A protein surface built from β-strands poses a mixed chemical problem: a binder must cover greasy side chains, accommodate the charges among them and find partners for exposed backbone groups. Here that surface belongs to a Candidatus Buchananbacteria protein containing a 2-isopropylmalate synthase LeuA allosteric (dimerisation) domain, and the binder is a nanobody.

Target sequence: MTQVSLIKMKAEETLPAPKGERFVVHLWPDQKSGHGGEGSSLIDALDACLKRMLNSLKLGEFNGQTSISAWRFLPGSDTDEKLRHRIWVEVTFKGARKCFDGSGETELMAVFAALSVCYRTLFNIELVRVQ

Starting nanobody: QVQLVESGGGSVQAGGSLRLSCAASGKTSSIALYGWFRQAPGKEREGVAALITEVGRTYYADSVKGRFTVSLDNAKNTVYLQMNSLKPEDTALYYCAAAGRLYGDPLDEKDYKYWGQGTQVTVSA

Here is the predicted structure of the unmutated complex.
């Protein structure tokens, strides 16, 4: 099990996106190393950012093996703030469709939760947020 | 928590059809995934078909693709497996299973928490 710690994670929605990119996600594995990724959706931006960060950490050997093939935000918990947002994600991996879900108190955290399960399952990489 | 009861198994000649049912009861609103599995004598249990409840996405083993269809009746909390063009190699004990989360492979039995007792399907040449 390879562990990657994240001390900070942030998302921004950019005002007018000349190339259709509407979201930017930033990830910090340590205080000096920040990585950005962009996409037309929050999950595409996080996916891009994760792949760049993992390349920088010499863990990018599998980056070409996955693509986000479908996703949908679903109703989350009305009563548990920490689970207010849910997402379903389908990832194509080596021609096979794999599915994951995630929940969190923000959309970014729900997307991160789903992709964390994906990376643990497919690549034996555990993404750990340092709180 | 969740109980699953299969029905609809039986004997049929090759080329025939059967429809299996799986009635779910209990905390069915917590189910994210239904799956059908089968185990032939002397073989390991294998995933056959699966359905994600809220999005309706379906997954099939290559050996049954185009012949089997999984569906869900939300009003009855009942999952169906329509099996057409049956072959002798489809002979097995068929299980309904359910999971509350999605852990990657909808056809991997390790991802499923709740299991039925199974219903026998026998396909004669």
């Amino acid at each position: 099990m390879t562990q990657v710690s994240l001390i900070k994670m942030k998302a921004e929605e950019t005002l007018p996106a000349p190339k259709g990119e509407r979201f930017v996600v930033h990830l910090w594995p340590d205080q000096k190393s920040g990585h950005g990724g962009e996409g037309s959706s929050l999950i595409d931006a996080l996916d891009a950012c994760l792949k760049r960060m993992l390349n920088s950490l010499k863990l990018g050997e599998f980056n070409g093996q996955t693509s986000i093939s479908a996703w949908r935000f679903l109703p989350g918990s009305d009563t548990d703030e920490k689970l207010r947002h849910r997402i379903w994600v389908e990832v194509t991996f080596k021609g096979a469709r794999k599915c994951f879900d995630g929940s969190g108190e923000t959309e970014l955290m729900a997307v991160f939760a789903a992709l964390s399960v994906c990376y643990r399952t497919l690549f034996n990489i555990e993404l750990v947020r340092v709180q | 928590q969740v109980q699953l009861v299969e029905s609809g198994g039986g004997s049929v000649q090759a080329g025939g059809s059967l429809r299996l049912s799986c009635a779910a009861s209990g905390k069915t609103s917590s189910i994210a995934l239904y799956g059908w599995f089968r185990q032939a004598p002397g073989k390991e249990r294998e995933g056959v078909a699966a359905l994600i409840t809220e999005v309706g996405r379906t997954y099939y083993a290559d050996s049954v693709k185009g012949r089997f269809t999984v569906s869900l009746d939300n009003a009855k909390n009942t999952v169906y497996l329509q099996m057409n063009s049956l072959k002798p190699e489809d002979t097995a004990l068929y299980y309904c299973a359910a999971a509350g989360r999605l852990y990657g492979d909808p056809l991997d039995e390790k991802d499923y928490k709740y299991w039925g007792q199974g219903t026998q399907v026998t396909v004669s040449a």

All structures and binding effects are computed rather than measured, and may be mistaken. Residues are numbered sequentially along each chain, not by an antibody scheme. Each mutant is made from and compared with the parent, the best design so far.

## Mutant 1

What does G104R + D105N do? In the binder's CDR3, Gly104 forms a backbone-to-backbone hydrogen bond with target Cys99, and Asp105 a salt bridge with target Lys98.

Prediction: The pair is severely damaging, and no reliable complex is modelled. Adding a positive charge while removing a negative one may be unfavorable beside target Lys98.

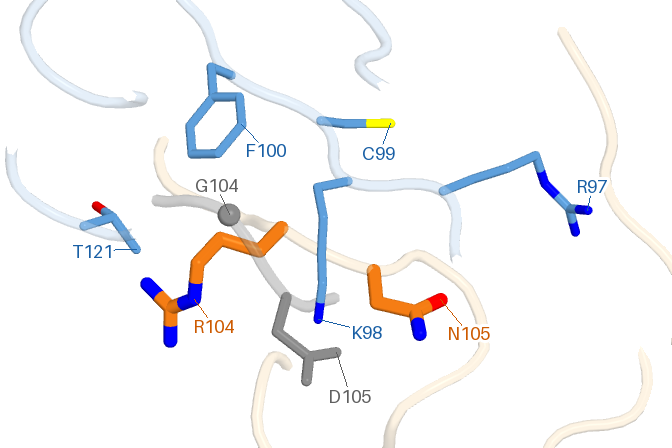
G104R + D105N near target Lys98, Cys99 and Phe100, with old side chains gray, new ones orange and target residues blue. These views use one predicted model apiece and draw its polar contacts as dashes; the text follows the consensus of the predictions, so the two can differ.

## Mutant 2

How does T58S + Y103T + P106W fare? Binder Thr58 and Tyr103 hydrogen-bond through their backbones to target Arg97 and Thr121 respectively, while Pro106 rests against target Cys99.

Prediction: This is damaging. Binder Ser58 and Trp106 make no lasting contact, Thr103 only grazes the target, and the salt bridge to target Lys98 disappears. Tryptophan may be too large for the proline's place.

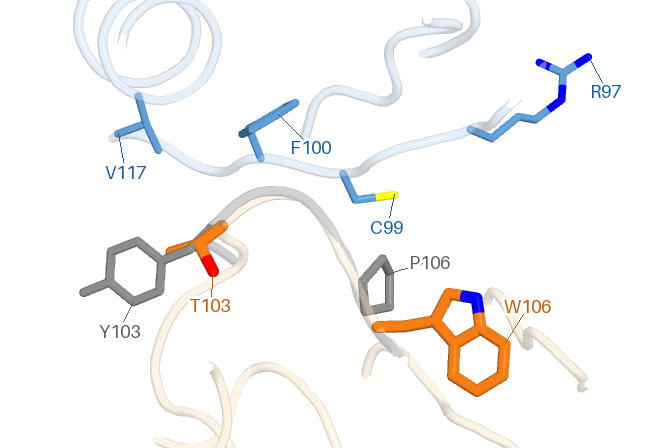
Y103T + P106W near target Arg97, Cys99, Phe100 and Val117.

## Mutant 3

What follows from I52L + E54D in CDR2? Binder Ile52 touches target Trp88 and Cys99, while Glu54 touches target Leu74 and pairs with target Arg86.

Prediction: Severe damage results, with no dependable binding arrangement. Both changes preserve chemical class, so side-chain shape or reach may be responsible.

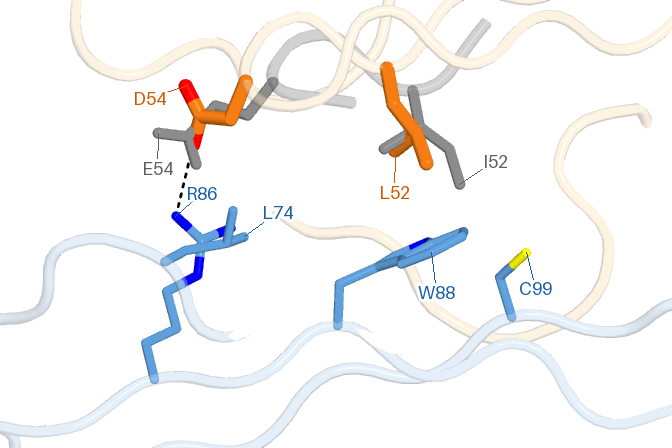
I52L + E54D with target Leu74, Arg86, Trp88 and Cys99.

## Mutant 4

What about I52V + G104E? Both original residues meet target Cys99, Ile52 by packing and Gly104 through its backbone.

Prediction: The mutant is severely damaging and cannot be placed with confidence. A shorter side chain could weaken CDR2 packing, while replacing glycine could strain CDR3.

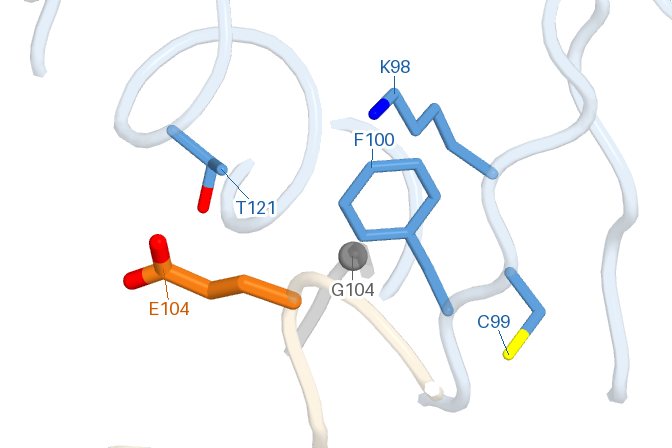
G104E laid onto the parent's pose, near target Lys98, Cys99 and Phe100.

## Mutant 5

How does Y59E + R101Y compare? Binder Tyr59 hydrogen-bonds to target Glu90 and lies against target Arg97. Binder Arg101 engages target Asp101 with a salt bridge and a hydrogen bond to its backbone.

Prediction: These changes are highly damaging, leaving no credible complex. Glutamate would probably repel target Glu90, and tyrosine cannot replace the arginine's charge.

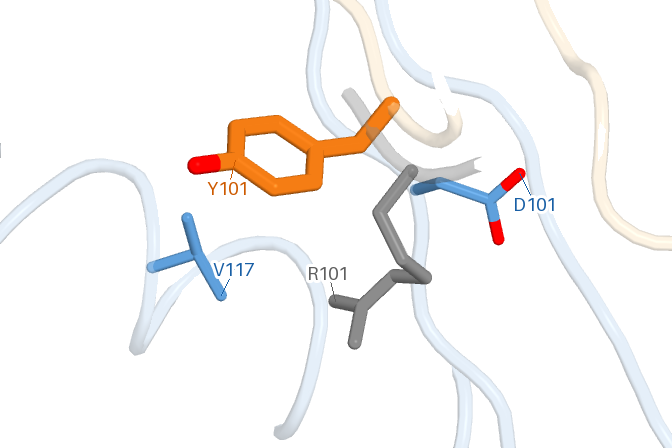
R101Y beside target Asp101 and Val117.

## Mutant 6

What happens with L102H + Y103M? Binder Leu102 lies across target Cys99, Phe100 and Asp101, and the backbone of Tyr103 bonds to target Thr121.

Prediction: The effect is damaging. Binder His102 reaches only target Cys99, and binder Arg101 loses its bond to the target backbone. Met103 touches target Asp101 and Val117, but apparently does not make up for these losses.

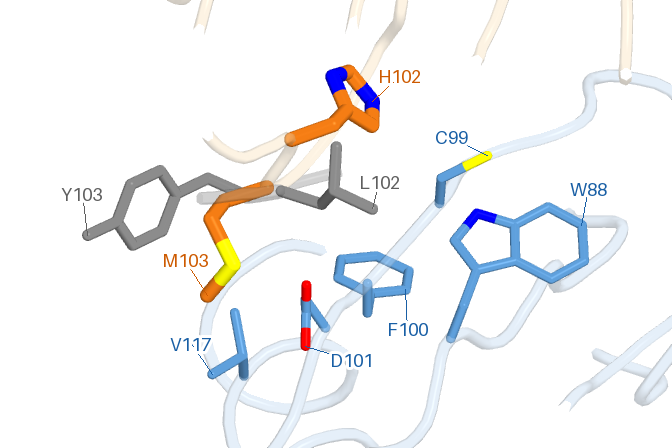
L102H + Y103M among target Cys99, Phe100, Asp101 and Val117.

## Mutant 7

What does V55I + L102W bring? Binder Val55 contacts target Arg72 and Trp88, while Leu102 covers the target strand from Cys99 to Asp101.

Prediction: It is severely damaging, and the nanobody finds no convincing position. Both side chains grow, which suggests crowding.

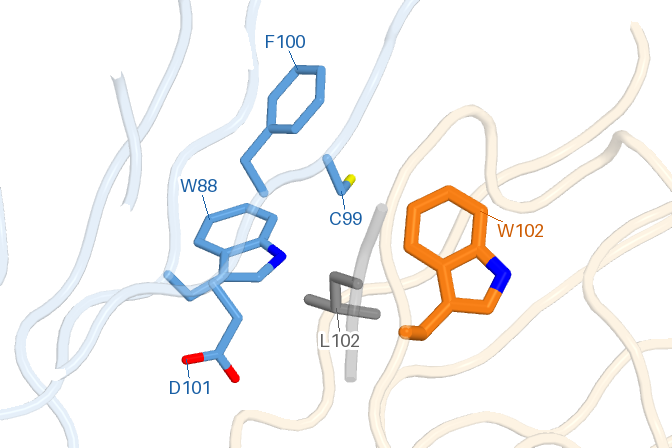
L102W near target Trp88, Cys99, Phe100 and Asp101.

## Mutant 8

Where does E54T + Y59G lead? Binder Glu54 pairs with target Arg86, and Tyr59 meets target Glu90 and Arg97.

Prediction: The combination is highly damaging, with no trustworthy contacts to inspect. Losing the tyrosine's ring and hydroxyl is a plausible cause, though the two changes cannot be separated.

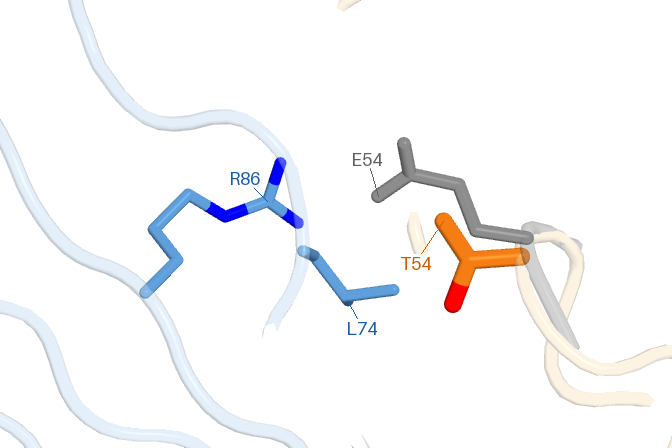
E54T laid onto the parent's pose, beside target Leu74 and Arg86.

## Mutant 9

How does the interface respond to L102T + G104F? Binder Leu102 and Gly104 make backbone hydrogen bonds to target Asp101 and Cys99 respectively.

Prediction: The damage is severe, and the binding geometry is unresolved. Threonine offers less nonpolar surface, and phenylalanine may disturb the loop's approach to the strand.

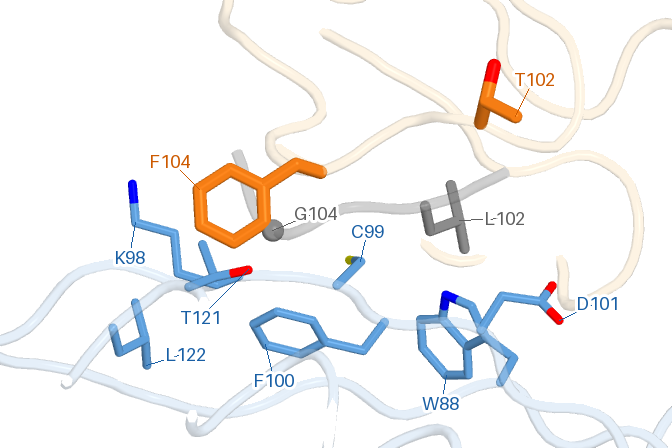
L102T + G104F near target Trp88, Cys99, Phe100 and Asp101.

## Mutant 10

What comes of E54Q + R101K + G104V? Binder Glu54 and Arg101 form salt bridges with target Arg86 and Asp101 respectively, and Gly104 bonds to target Cys99.

Prediction: Together they are severely damaging, and no reliable complex emerges. Lysine lacks arginine's spread of hydrogen-bond donors, and branched valine may restrict the backbone.

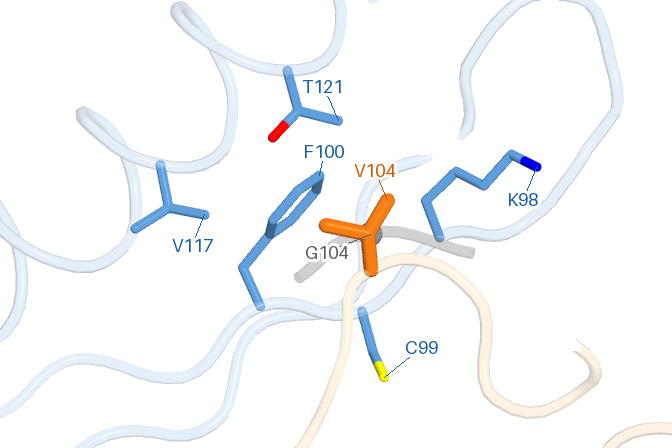
G104V near target Lys98, Cys99, Phe100 and Thr121.

## Mutant 11

What is the effect of G104H + P106V? Binder Gly104 hydrogen-bonds to target Cys99, and Pro106 leans on the same residue.

Prediction: This pair is damaging. Binder His104 keeps the backbone bond and touches target Phe100, so a side chain can fit here. However, Val106 only brushes target Cys99, and binder Thr58 and Arg101 each lose a hydrogen bond, suggesting that the fit has costs elsewhere.

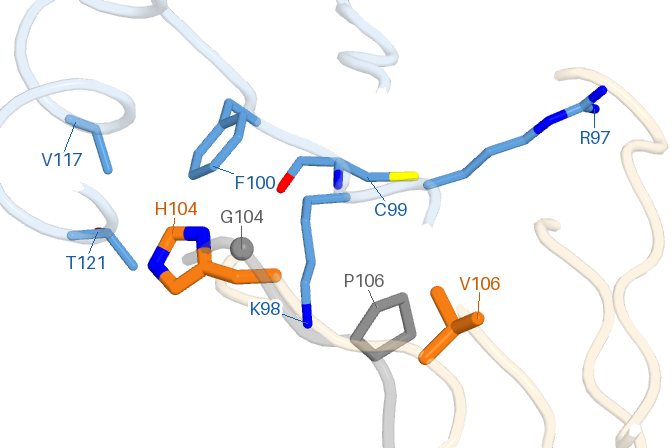
G104H + P106V near target Arg97, Lys98, Cys99 and Phe100.

## Mutant 12

What does S30R + L33I do in CDR1? Neither Ser30 nor Leu33 of the binder has a persistent target contact.

Prediction: The changes are advantageous, and both pass into the new parent. Neither new residue engages the target steadily, and binder Ile52 loses its packing against target Trp88 and Cys99, so the contacts do not explain the gain.

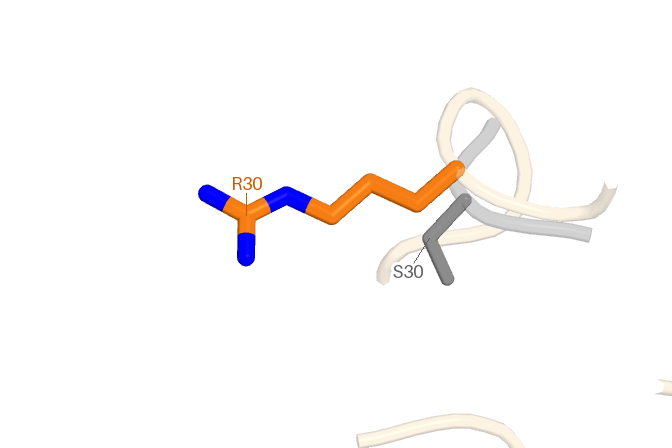
S30R, with no target residue close enough to draw.

## Mutant 13

How does T53V + E54G + Y103L fare? Binder Thr53 has no stable contact, Glu54 meets target Leu74 and Arg86, and the backbone of Tyr103 bonds to target Thr121.

Prediction: This mutant is advantageous and becomes the parent. Binder Gly54 and Leu103 only skim the target, and the salt bridge to target Arg86 is gone, but Leu102 gains a backbone-to-backbone bond with target Asp101. Better strand pairing may outweigh the losses, although no single change can be credited.

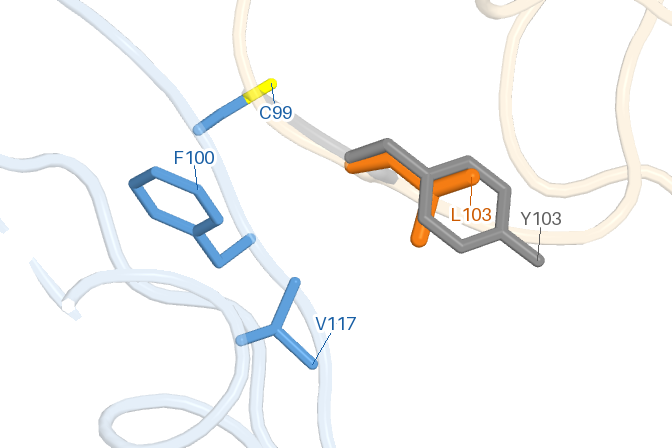
Y103L beside target Cys99, Phe100 and Val117.

## Mutant 14

What follows from Y59I + G104K? Binder Tyr59 lies against target Glu90 and Arg97, hydrogen-bonding to the former, and Gly104 pairs with target Cys99.

Prediction: The result is severely damaging, without a dependable placement. Isoleucine cannot supply the tyrosine's hydrogen bond, and lysine may unsettle the loop near target Lys98.

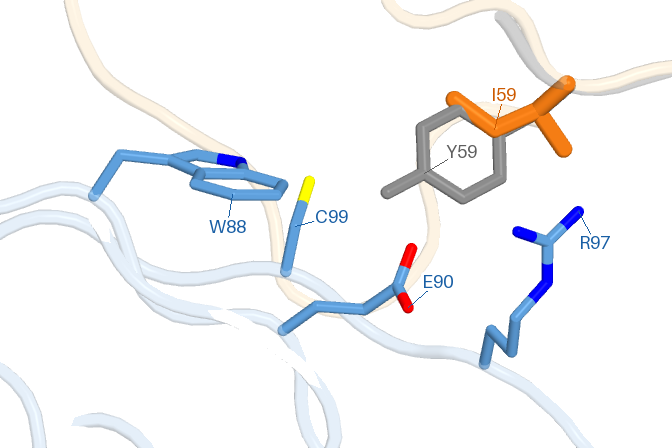
Y59I laid onto the parent's pose, near target Trp88, Glu90, Arg97 and Cys99.

## Mutant 15

What happens with P106V + D111N? Binder Pro106 touches target Cys99, while Asp111 has no regular target partner.

Prediction: The pair is advantageous, and both changes are carried forward. Binder Val106 keeps the contact with target Cys99, and Ile52 regains target Trp88 and Cys99, which may tighten the nonpolar patch. P106V also appears in damaging mutant 11, so its value may depend on context, or the gain may come from D111N.

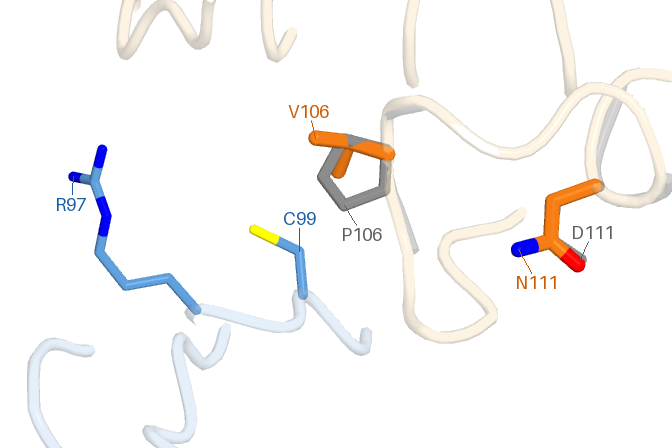
P106V + D111N with target Arg97 and Cys99.

## Mutant 16

How does I52V + V55A + Y59F compare? Binder Ile52 touches target Trp88 and Cys99, Val55 touches target Leu74 and Trp88, and Tyr59 hydrogen-bonds to target Glu90.

Prediction: Trimming all three is severely damaging. Binder Val52 and Ala55 reach only target Trp88, while Phe59 keeps the ring contacts without the hydrogen bond. Several small losses probably add up.

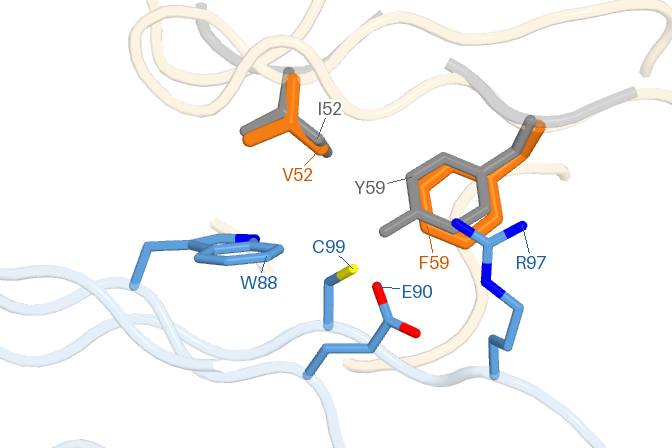
I52V + Y59F near target Trp88, Glu90, Arg97 and Cys99.

## Mutant 17

What about Y59N + L102F? Binder Tyr59 contacts target Glu90, Arg97 and Cys99, while Leu102 spans target Trp88, Cys99, Phe100 and Asp101.

Prediction: These changes are highly damaging, and no convincing complex forms. Asparagine may be too short to stand in for tyrosine, and phenylalanine may fit the leucine's space poorly.

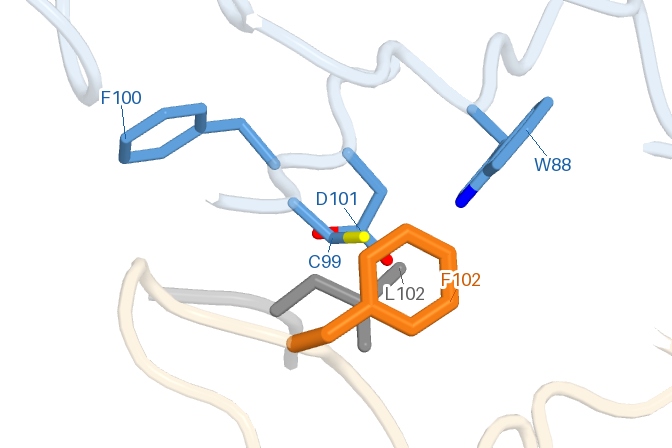
L102F among target Trp88, Cys99, Phe100 and Asp101.

## What the target wants

The best design is mutant 15, carrying S30R + L33I + T53V + E54G + Y103L + P106V + D111N. This set is predicted to be strongly advantageous over the start, and its interface is modelled with confidence.

Final nanobody: QVQLVESGGGSVQAGGSLRLSCAASGKTSRIAIYGWFRQAPGKEREGVAALIVGVGRTYYADSVKGRFTVSLDNAKNTVYLQMNSLKPEDTALYYCAAAGRLLGDVLDEKNYKYWGQGTQVTVSA

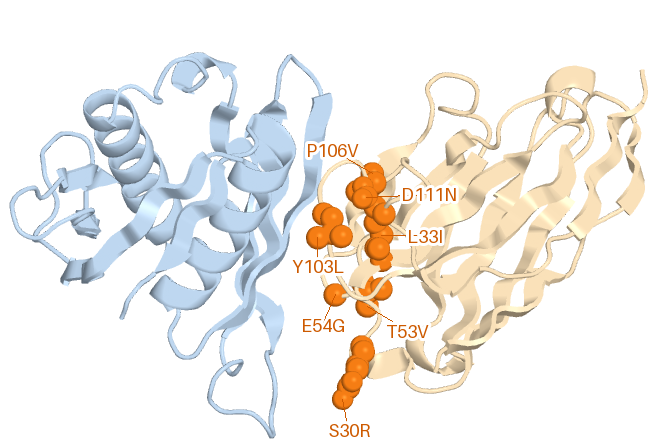
The final complex, with the target pale blue, the binder pale orange and side chains that differ from the start as orange spheres.

The predictions favor a CDR3 that pairs its backbone with target Cys99 and Asp101, using a medium-sized nonpolar Leu102 and a minimal Gly104. Complementary charges flank this pairing: binder Arg101 meets target Asp101, and binder Asp105 meets target Lys98. A compact valine or proline suits binder position 106.

In CDR2, they favor branched nonpolar Ile52 and Val55 around target Trp88, with binder Arg57 and Tyr59 offering a positive charge and a hydroxyl to target Glu90. The binder's acid at 54 and aromatic ring at 103 appear dispensable.

Because every mutant combines changes, these preferences are inferences. The predictions argue against replacing binder Gly104, altering the size or polarity of Leu102, disturbing the CDR3 salt bridges, or trimming Ile52, Val55 and Tyr59.